Researcher: The target is the plasmid maintenance system killer protein from Chloroflexota.

Target sequence: MDVAFRSRRLQQRYERSAEATRSWGPDVGRRYIQRVESLFGADRIQDLYQVRAFDLHPLTGDRAGQYAMRLTGQMRLILTIDGDRNVTVEEVTDYHA

Starting nanobody, numbered sequentially rather than by an antibody scheme: QVQLQESGGGLVQAGGSLRLSCAASGRTISTFIMGWYRQAPGKERELVATIFSSGYTVYADSVRGRFTIARDNAKNTVYLQMNSLNPEDTAVYYCNAKNISGSGSVKESYWGQGTQVTVSS

The predicted pose of the binder on its target:
Amino acid sequence: MDVAFRSRRLQQRYERSAEATRSWGPDVGRRYIQRVESLFGADRIQDLYQVRAFDLHPLTGDRAGQYAMRLTGQMRLILTIDGDRNVTVEEVTDYHA
Amino acid sequence: QVQLQESGGGLVQAGGSLRLSCAASGRTISTFIMGWYRQAPGKERELVATIFSSGYTVYADSVRGRFTIARDNAKNTVYLQMNSLNPEDTAVYYCNAKNISGSGSVKESYWGQGTQVTVSS
């Protein structure tokens, strides 16, 4: 898919593993890079719903129109999706329920 | 230009194994994102497995633990080892190669012609 980044900092954290590690530690940083690679590699967004470990799902309330993908038990990758082949990486956040 | 040729499909009994091959020609695929997809009759094409140039792999949950994707850059080939096959694995299996631009757009995407896998009960 085509992948955009909300900020240059999010893009740098994908391009440079040391930047991701400094921002989120080695585990979350590694998973962030792997999730973004998977966005690039997918043909369509629905392919990623078939990867249960990602737990890709839409958000509600104040985040309506956004989607979450699991990084760890507590950490999530927040996305926006336009059509079936365009995705924007929005943020990495701590998500409880 | 990249040409992809799948092979190794056929008829197998449930519980059996097959190994699919995807041979690439025209260019080296060592930096490409390589994937296997499948399409059963009346269904949309779905992801089976992806292997990245880093060696990171992703699997659809329906095949996780039974299928293994592997890359052999010396032979310019990607494999799919399929174990513990069941009738729901029956489909045409397609190889895909993607190359991504530095700006985050898909620069190139190539598909093979497919190989039929049929799993009998």
């Amino acid at each position: 898919m085509d992948v955009a980044f909300r900020s240059r900092r999010l893009q740098q954290r994908y391009e440079r593993s040391a930047e991701a590690t400094r921002s989120w530690g080695p585990d979350v940083g590694r998973r962030y890079i792997q999730r973004v690679e998977s966005l690039f590699g997918a043909d369509r967004i629905q392919d990623l719903y078939q990867v249960r470990a990602f737990d890709l799902h839409p958000l509600t309330g104040d985040r309506a129109g956004q989607y979450a993908m699991r990084l760890t038990g507590q950490m999530r990758l927040i996305l926006t999706i336009d059509g079936d082949r365009n995705v924007t990486v929005e943020e990495v956040t701590d998500y409880h329920a | 230009q990249v040409q992809l040729q799948e092979s190794g499909g056929g008829l197998v009994q449930a519980g059996g194994s097959l190994r699919l091959s995807c041979a690439a020609s025209g260019r080296t695929i060592s930096t490409f994102i390589m994937g296997w997809y499948r399409q059963a009759p009346g269904k949309e094409r779905e992801l089976v497995a992806t292997i990245f140039s880093s060696g990171y792999t992703v699997y659809a949950d329906s095949v996780r633990g039974r299928f293994t994707i592997a890359r052999d850059n010396a032979k310019n080939t990607v494999y799919l080892q399929m174990n513990s096959l069941n009738p729901e694995d029956t489909a045409v299996y397609y190889c895909n190669a993607k190359n991504i631009s530095g700006s985050g757009s898909v620069k190139e995407s190539y598909w093979g012609q497919g190989t039929q896998v049929t799993v009998s009960s």

Modeller: Every structure and binding outcome here is a computational prediction, not a measurement.

Researcher: In the binder's CDR2, Y56 rests against target Q34 and Y59 grazes target V51, while V106 in CDR3 meets target M1. Does Y56L/Y59M/V106F gain or lose affinity?

Modeller: It loses a great deal of predicted affinity, so the starting design remains the baseline. No reliable binding pose emerges, and the three mutations' effects can't be separated.

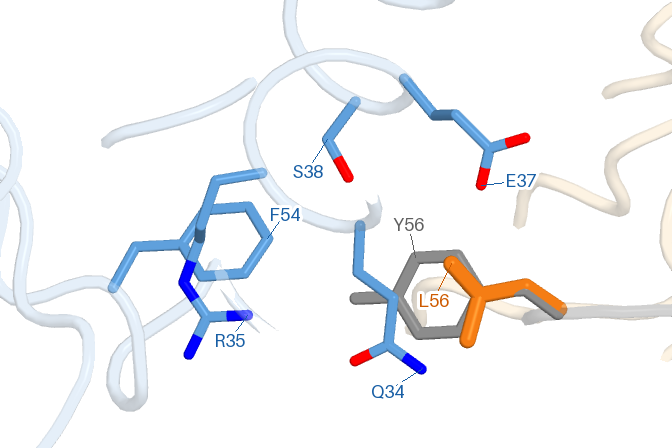
Y56L laid onto the earlier pose, with the old side chain gray, the new one orange and target residues including Q34, S38 and F54 blue. Dashes in these pictures mark polar contacts in a single prediction; the text follows the consensus of the predictions, so the two can differ.

Researcher: Binder E108, in CDR3, has no lasting contact with the target. How does E108D rank?

Modeller: About level with the baseline in predicted binding, and it isn't kept. The shorter acid also finds no partner, which probably explains the indifference.

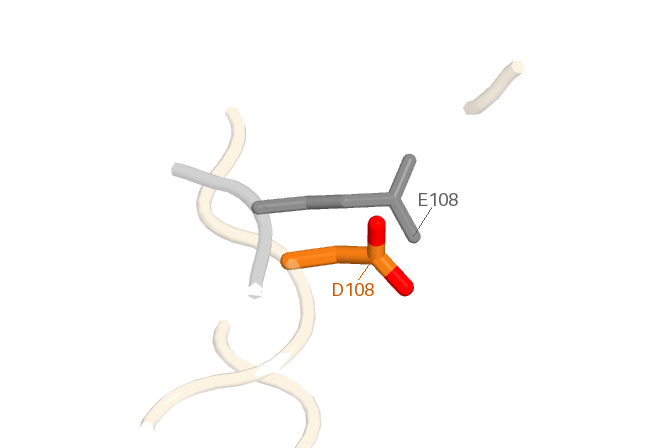
E108D, with no target residue close enough to draw.

Researcher: Its neighbour S109 also lacks a steady contact. Is S109N favourable or unfavourable?

Modeller: Favourable in the prediction, and it becomes the baseline. Asparagine doesn't engage the target either, so the contacts don't explain the gain.

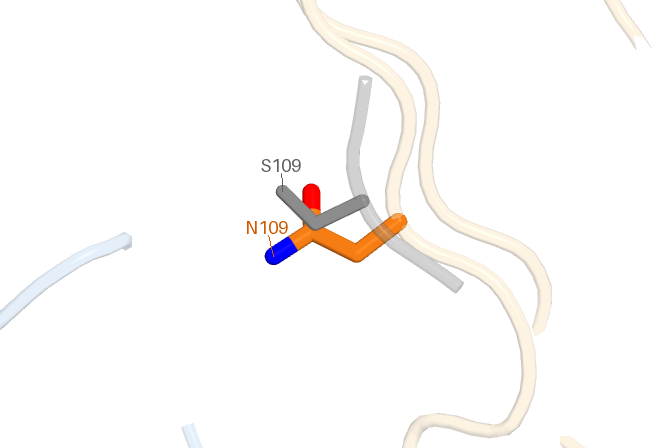
S109N, with no target residue within drawing range.

Researcher: Binder V106 now only brushes target M1 and F40. What does V106E do to affinity?

Modeller: It lowers predicted affinity and is dropped. Glutamate loses even those light contacts, probably because a charge is a poor match for methionine and phenylalanine.

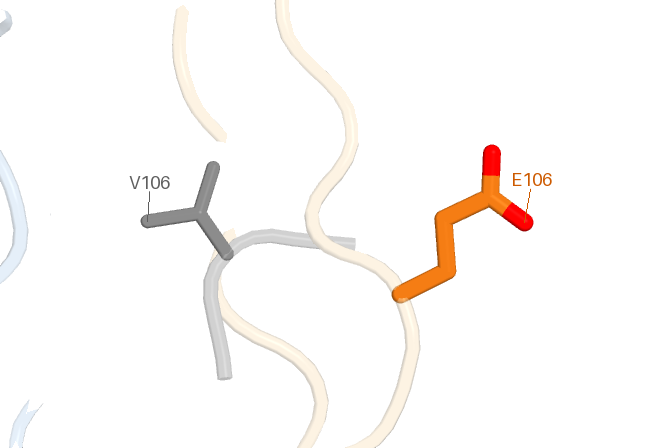
V106E, with the old binder laid onto the new pose and no target residue near enough to show.

Researcher: F32W/V106I changes that valine along with F32, a CDR1 residue with no regular target contact. Should it bind worse?

Modeller: No, it is expected to bind about the same, and the baseline stays. Binder W32 remains unengaged, while I106 sits against target M1. Another branched hydrophobic residue seems acceptable there.

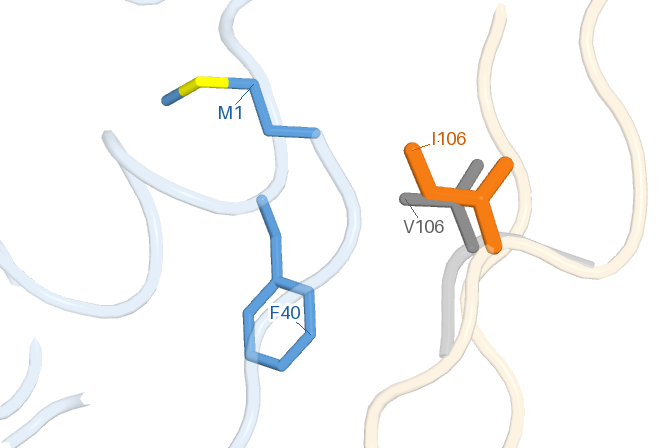
V106I beside target M1 and F40.

Researcher: Binder S105, in CDR3, has no stable partner on the target. What does S105D do to binding?

Modeller: It severely impairs predicted binding and is discarded. Aspartate just reaches target F40. A carboxylate may lose water there without gaining a partner, though so faint a contact hardly explains the size of the loss.

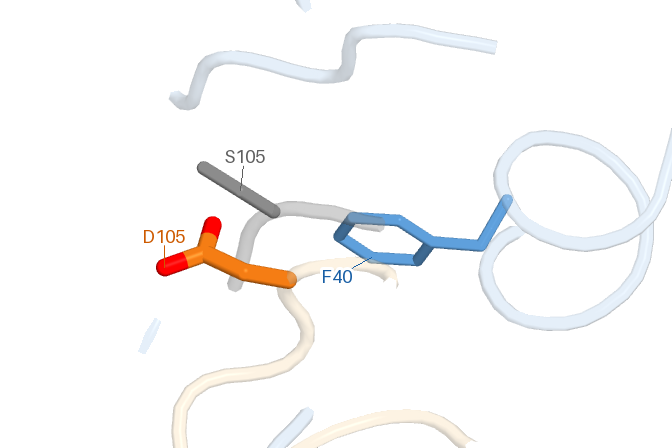
S105D beside target F40.

Researcher: Binder Y56 lies against target Q34, and V106 skims target M1 and F40. Does Y56F/V106F gain or lose affinity?

Modeller: It loses heavily in the prediction, so we leave it. Binder F56 still meets target Q34, and F106 only grazes target M1. The missing hydroxyl, the extra bulk at 106, or both could be responsible.

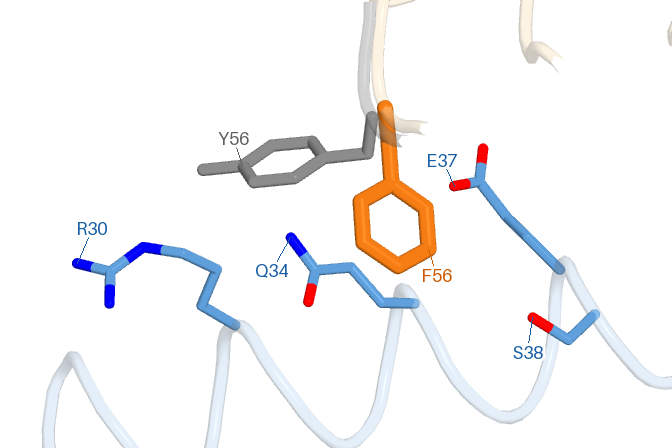
Y56F among target R30, Q34, E37 and S38.

Researcher: Binder F32 and S101 make no steady contacts, and G104 in CDR3 lightly touches target V3 and F40. Where does F32W/S101D/G104L rank?

Modeller: Above the baseline in predicted binding, and all three mutations carry forward. Binder W32 and D101 stay unengaged, but L104 nestles against target F5, Q11, Y14, E15 and F40. Leucine plausibly fills a partly aromatic patch that glycine leaves open, though this mutant doesn't isolate its contribution.

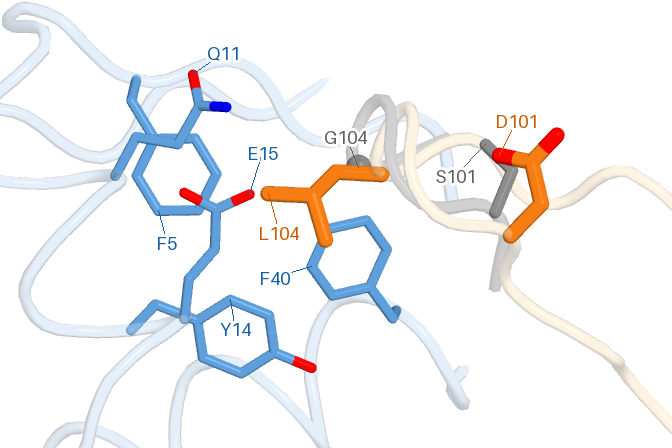
G104L and S101D with target F5, Q11, Y14, E15 and F40.

Researcher: Binder F52, in CDR2, lies on target E37 and S38, and V106 still brushes target M1 and F40. Is F52R/V106E favourable?

Modeller: It is predicted to be strongly unfavourable and is rejected. There is no dependable pose, so nothing suggests that arginine pairs with target E37. V106E is already harmful alone, which leaves the share of F52R uncertain.

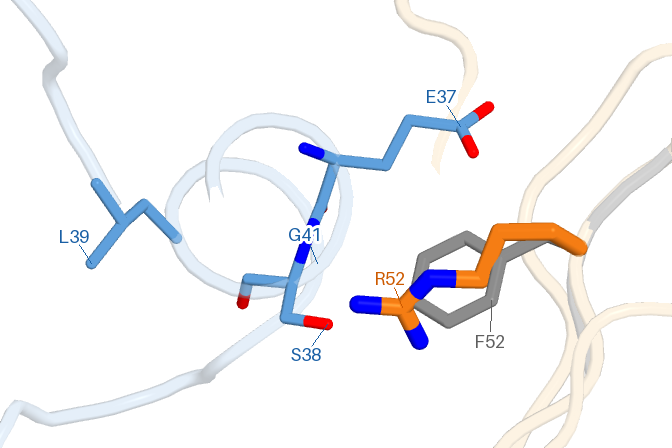
F52R laid onto the earlier pose, near target E37, S38, L39 and G41.

Researcher: What does Y56Q alone do to affinity, replacing the ring that rests on target Q34?

Modeller: It sharply lowers modelled affinity, and tyrosine stays. Glutamine still contacts target Q34, and binder D61 gains a hydrogen bond to the backbone of target R52. Simply reaching Q34 seems insufficient: a flexible amide may not replace tyrosine's broad, rigid phenol.

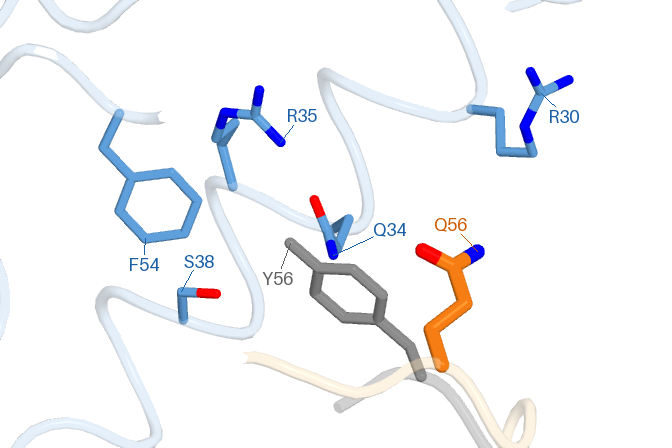
Y56Q among target R30, Q34, R35, S38 and F54.

Researcher: In CDR3, K98 lies against target G41 and hydrogen-bonds to its backbone, I100 meets target F40, and L104 covers the patch around target Y14. Should K98Y/I100V/L104V bind worse?

Modeller: Yes, far worse by prediction, so the baseline holds. Binder Y98 touches target F40 and G41, bonding to the F40 backbone instead. Both valines keep the old partners, while binder I33 and E44 add packing on target E37 and R44, respectively. Smaller side chains may fit less snugly, or the lysine may be missed.

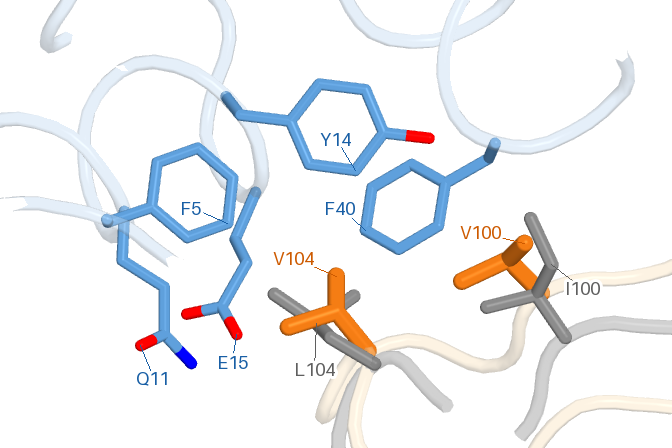
L104V and I100V with target F5, Q11, Y14, E15 and F40.

Researcher: Binder V58, in CDR2, sits against target V51 and F54. What does V58Y do to binding?

Modeller: It impairs predicted binding and isn't adopted. The nanobody takes a different pose, with Y58 hydrogen-bonding to target Q11 and E15 and resting on target Y14, E15 and F40. Tyrosine is probably too large for valine's original site, and new bonds elsewhere need not compensate.

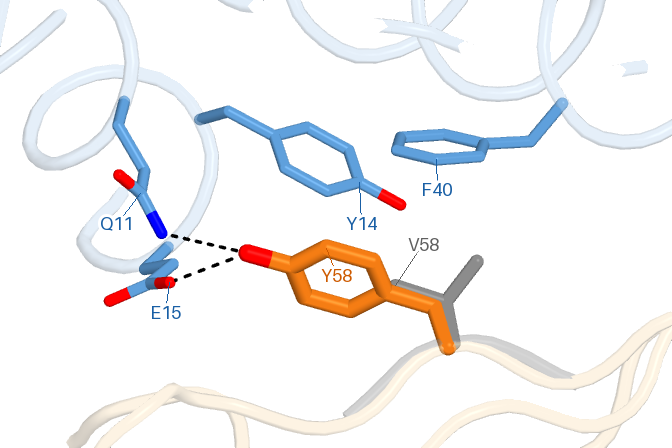
V58Y near target Q11, Y14, E15 and F40, with the old binder laid onto the new pose.

Researcher: Binder V106 still grazes target M1 and F40. Does V106I by itself gain or lose affinity?

Modeller: Neither; predicted affinity is essentially conserved, and valine stays. Isoleucine again settles on target M1, apparently preserving the hydrophobic character without adding much.

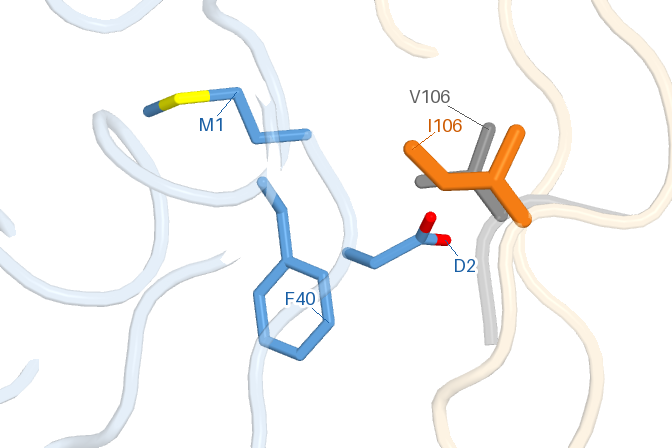
V106I beside target M1, D2 and F40.

Researcher: Y56L/K98R/I100L alters the residues touching target Q34, G41 and F40, respectively. How does it rank?

Modeller: Far below the baseline in the prediction, and it is set aside. No trustworthy pose remains. Keeping charge or hydrophobicity need not preserve shape, although losing binder Y56 could be enough to explain this.

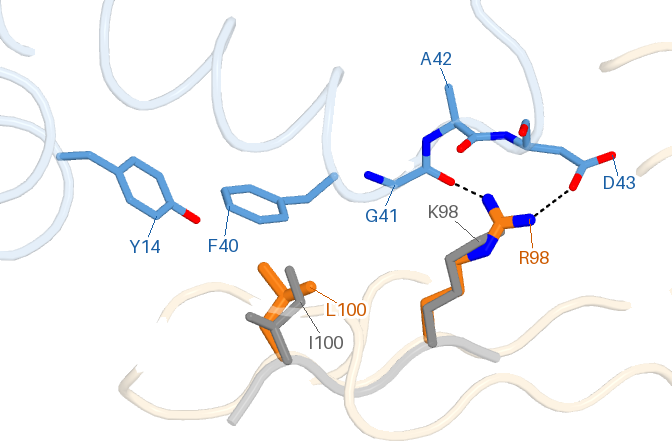
K98R and I100L with target Y14, F40, G41, A42 and D43.

Researcher: K98T/L104D replaces the lysine bonded to target G41 and the leucine against target F5, Y14 and F40. Is it favourable or unfavourable?

Modeller: Very unfavourable for computed binding, so neither mutation is kept. The pose is too uncertain to read. Aspartate would plausibly be unwelcome among aromatic rings and beside target E15, and threonine may be too short for lysine's bond.

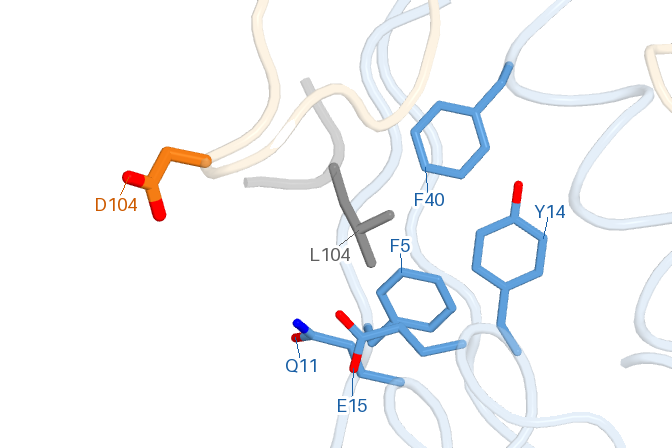
L104D laid onto the earlier pose, with target F5, Q11, Y14, E15 and F40.

Researcher: Binder K98 and I100 meet target G41 and F40, while G102 in the same loop skims target E15. What does K98W/I100Y/G102Y do to affinity?

Modeller: It greatly lowers predicted affinity, leaving the baseline unchanged. The pose shifts. Binder W98 covers target E37, F40 and G41 without the backbone bond, Y100 hydrogen-bonds to target Q11 and E15, and Y102 leans on target E15. Other contacts appear, but binder I33, D61 and L104 lose their packing on target G41, R52 and Q11, respectively. Three large rings may crowd the interface out of its earlier fit.

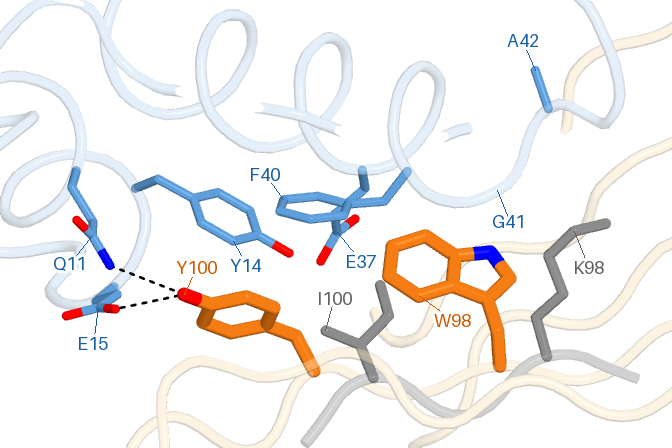
K98W and I100Y with target residues including Q11, E15, E37, F40 and G41.

Researcher: Neither N99 nor S105 in CDR3 touches the target consistently. Should N99Y/S105R bind worse?

Modeller: No, it is expected to bind better, and it becomes the baseline. Neither new residue forms a steady contact, so the cause is unclear. Given the loss with S105D, positive charge may suit this position better than negative, but N99Y could equally be responsible.

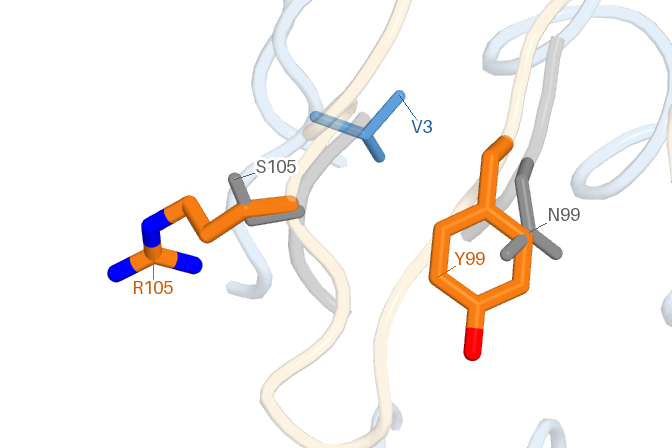
S105R and N99Y with target V3.

Researcher: Binder Y56 meets target Q34, Y59 brushes target V51, and L104 occupies the patch around target Y14. What does Y56F/Y59L/L104M do to binding?

Modeller: It badly impairs modelled binding and is dropped. Binder F56 and L59 keep the same partners, while M104 retains target Y14, E15 and F40 but loses F5 and Q11. Poorer filling may contribute, as may the missing hydroxyl at 56, a feature of both Y56F mutants.

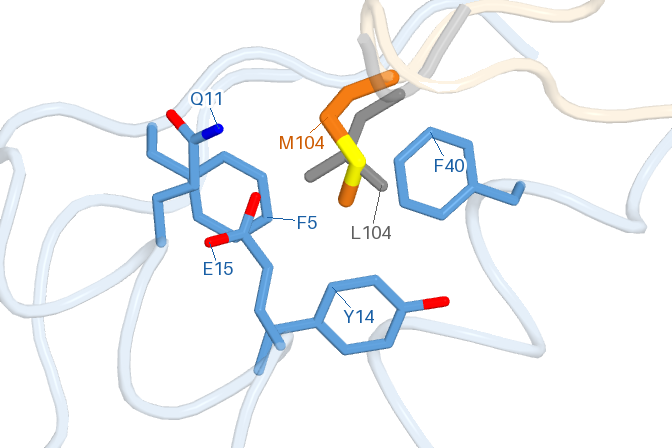
L104M with target F5, Q11, Y14, E15 and F40.

Researcher: Binder S54 in CDR2 grazes target E37, Y56 rests on target Q34, and G102 skims target E15. Does S54T/Y56I/G102P gain or lose affinity?

Modeller: It loses much of its predicted affinity and isn't kept. Those contacts persist, and binder D61 adds a hydrogen bond to the backbone of target R52, so contacts don't explain the loss. Removing the tyrosine is a likely factor, and proline may also constrain CDR3.

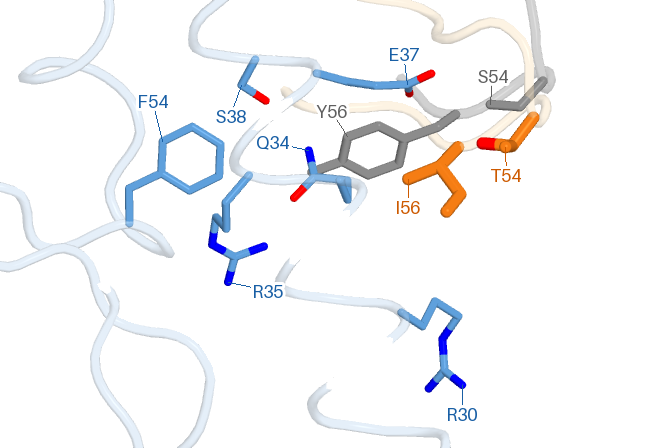
Y56I and S54T with target residues including Q34, E37, S38 and F54.

Researcher: Which design is best overall?

Modeller: The one carrying F32W/N99Y/S101D/G104L/S105R/S109N, which is predicted to bind far better than the start and has a confidently modelled interface.

Final sequence: QVQLQESGGGLVQAGGSLRLSCAASGRTISTWIMGWYRQAPGKERELVATIFSSGYTVYADSVRGRFTIARDNAKNTVYLQMNSLNPEDTAVYYCNAKYIDGSLRVKENYWGQGTQVTVSS

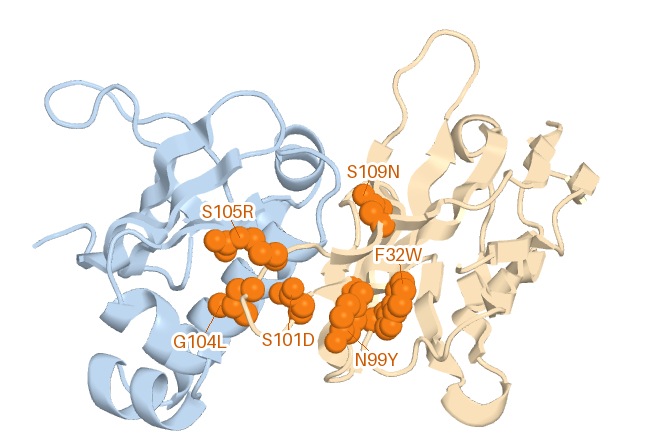
The final complex, with the target pale blue, the binder pale orange and side chains that differ from the start as orange spheres.

Researcher: What does this target want from a binder?

Modeller: In CDR3, the predictions favour leucine at 104 against target F5, Q11, Y14, E15 and F40, isoleucine at 100 on target F40, and lysine at 98 bonded to the backbone of target G41. All three are judged from combined mutations. Valine or isoleucine suits binder position 106. Binder N109 and the Y99/R105 pair help without steady contacts.

In CDR2, they favour tyrosine at 56 on target Q34 and compact valine at 58 against target V51 and F54, with F52 retained over target E37 and S38. In CDR1, I33 covers target F40 and G41.

The framework also carries the modelled interface, though no mutant tests it. Binder E44, R45 and D61 form salt bridges with target R44, D43 and R52, respectively. Binder Y37 and W111 lie against target D43, and binder L47 against target D47.

The predictions argue against replacing binder Y56, placing acids at 105 or 106, or putting a large ring at 58. Less certainly, they also disfavour giving up leucine at 104 or crowding 98, 100 and 102 with aromatics, even when new contacts appear.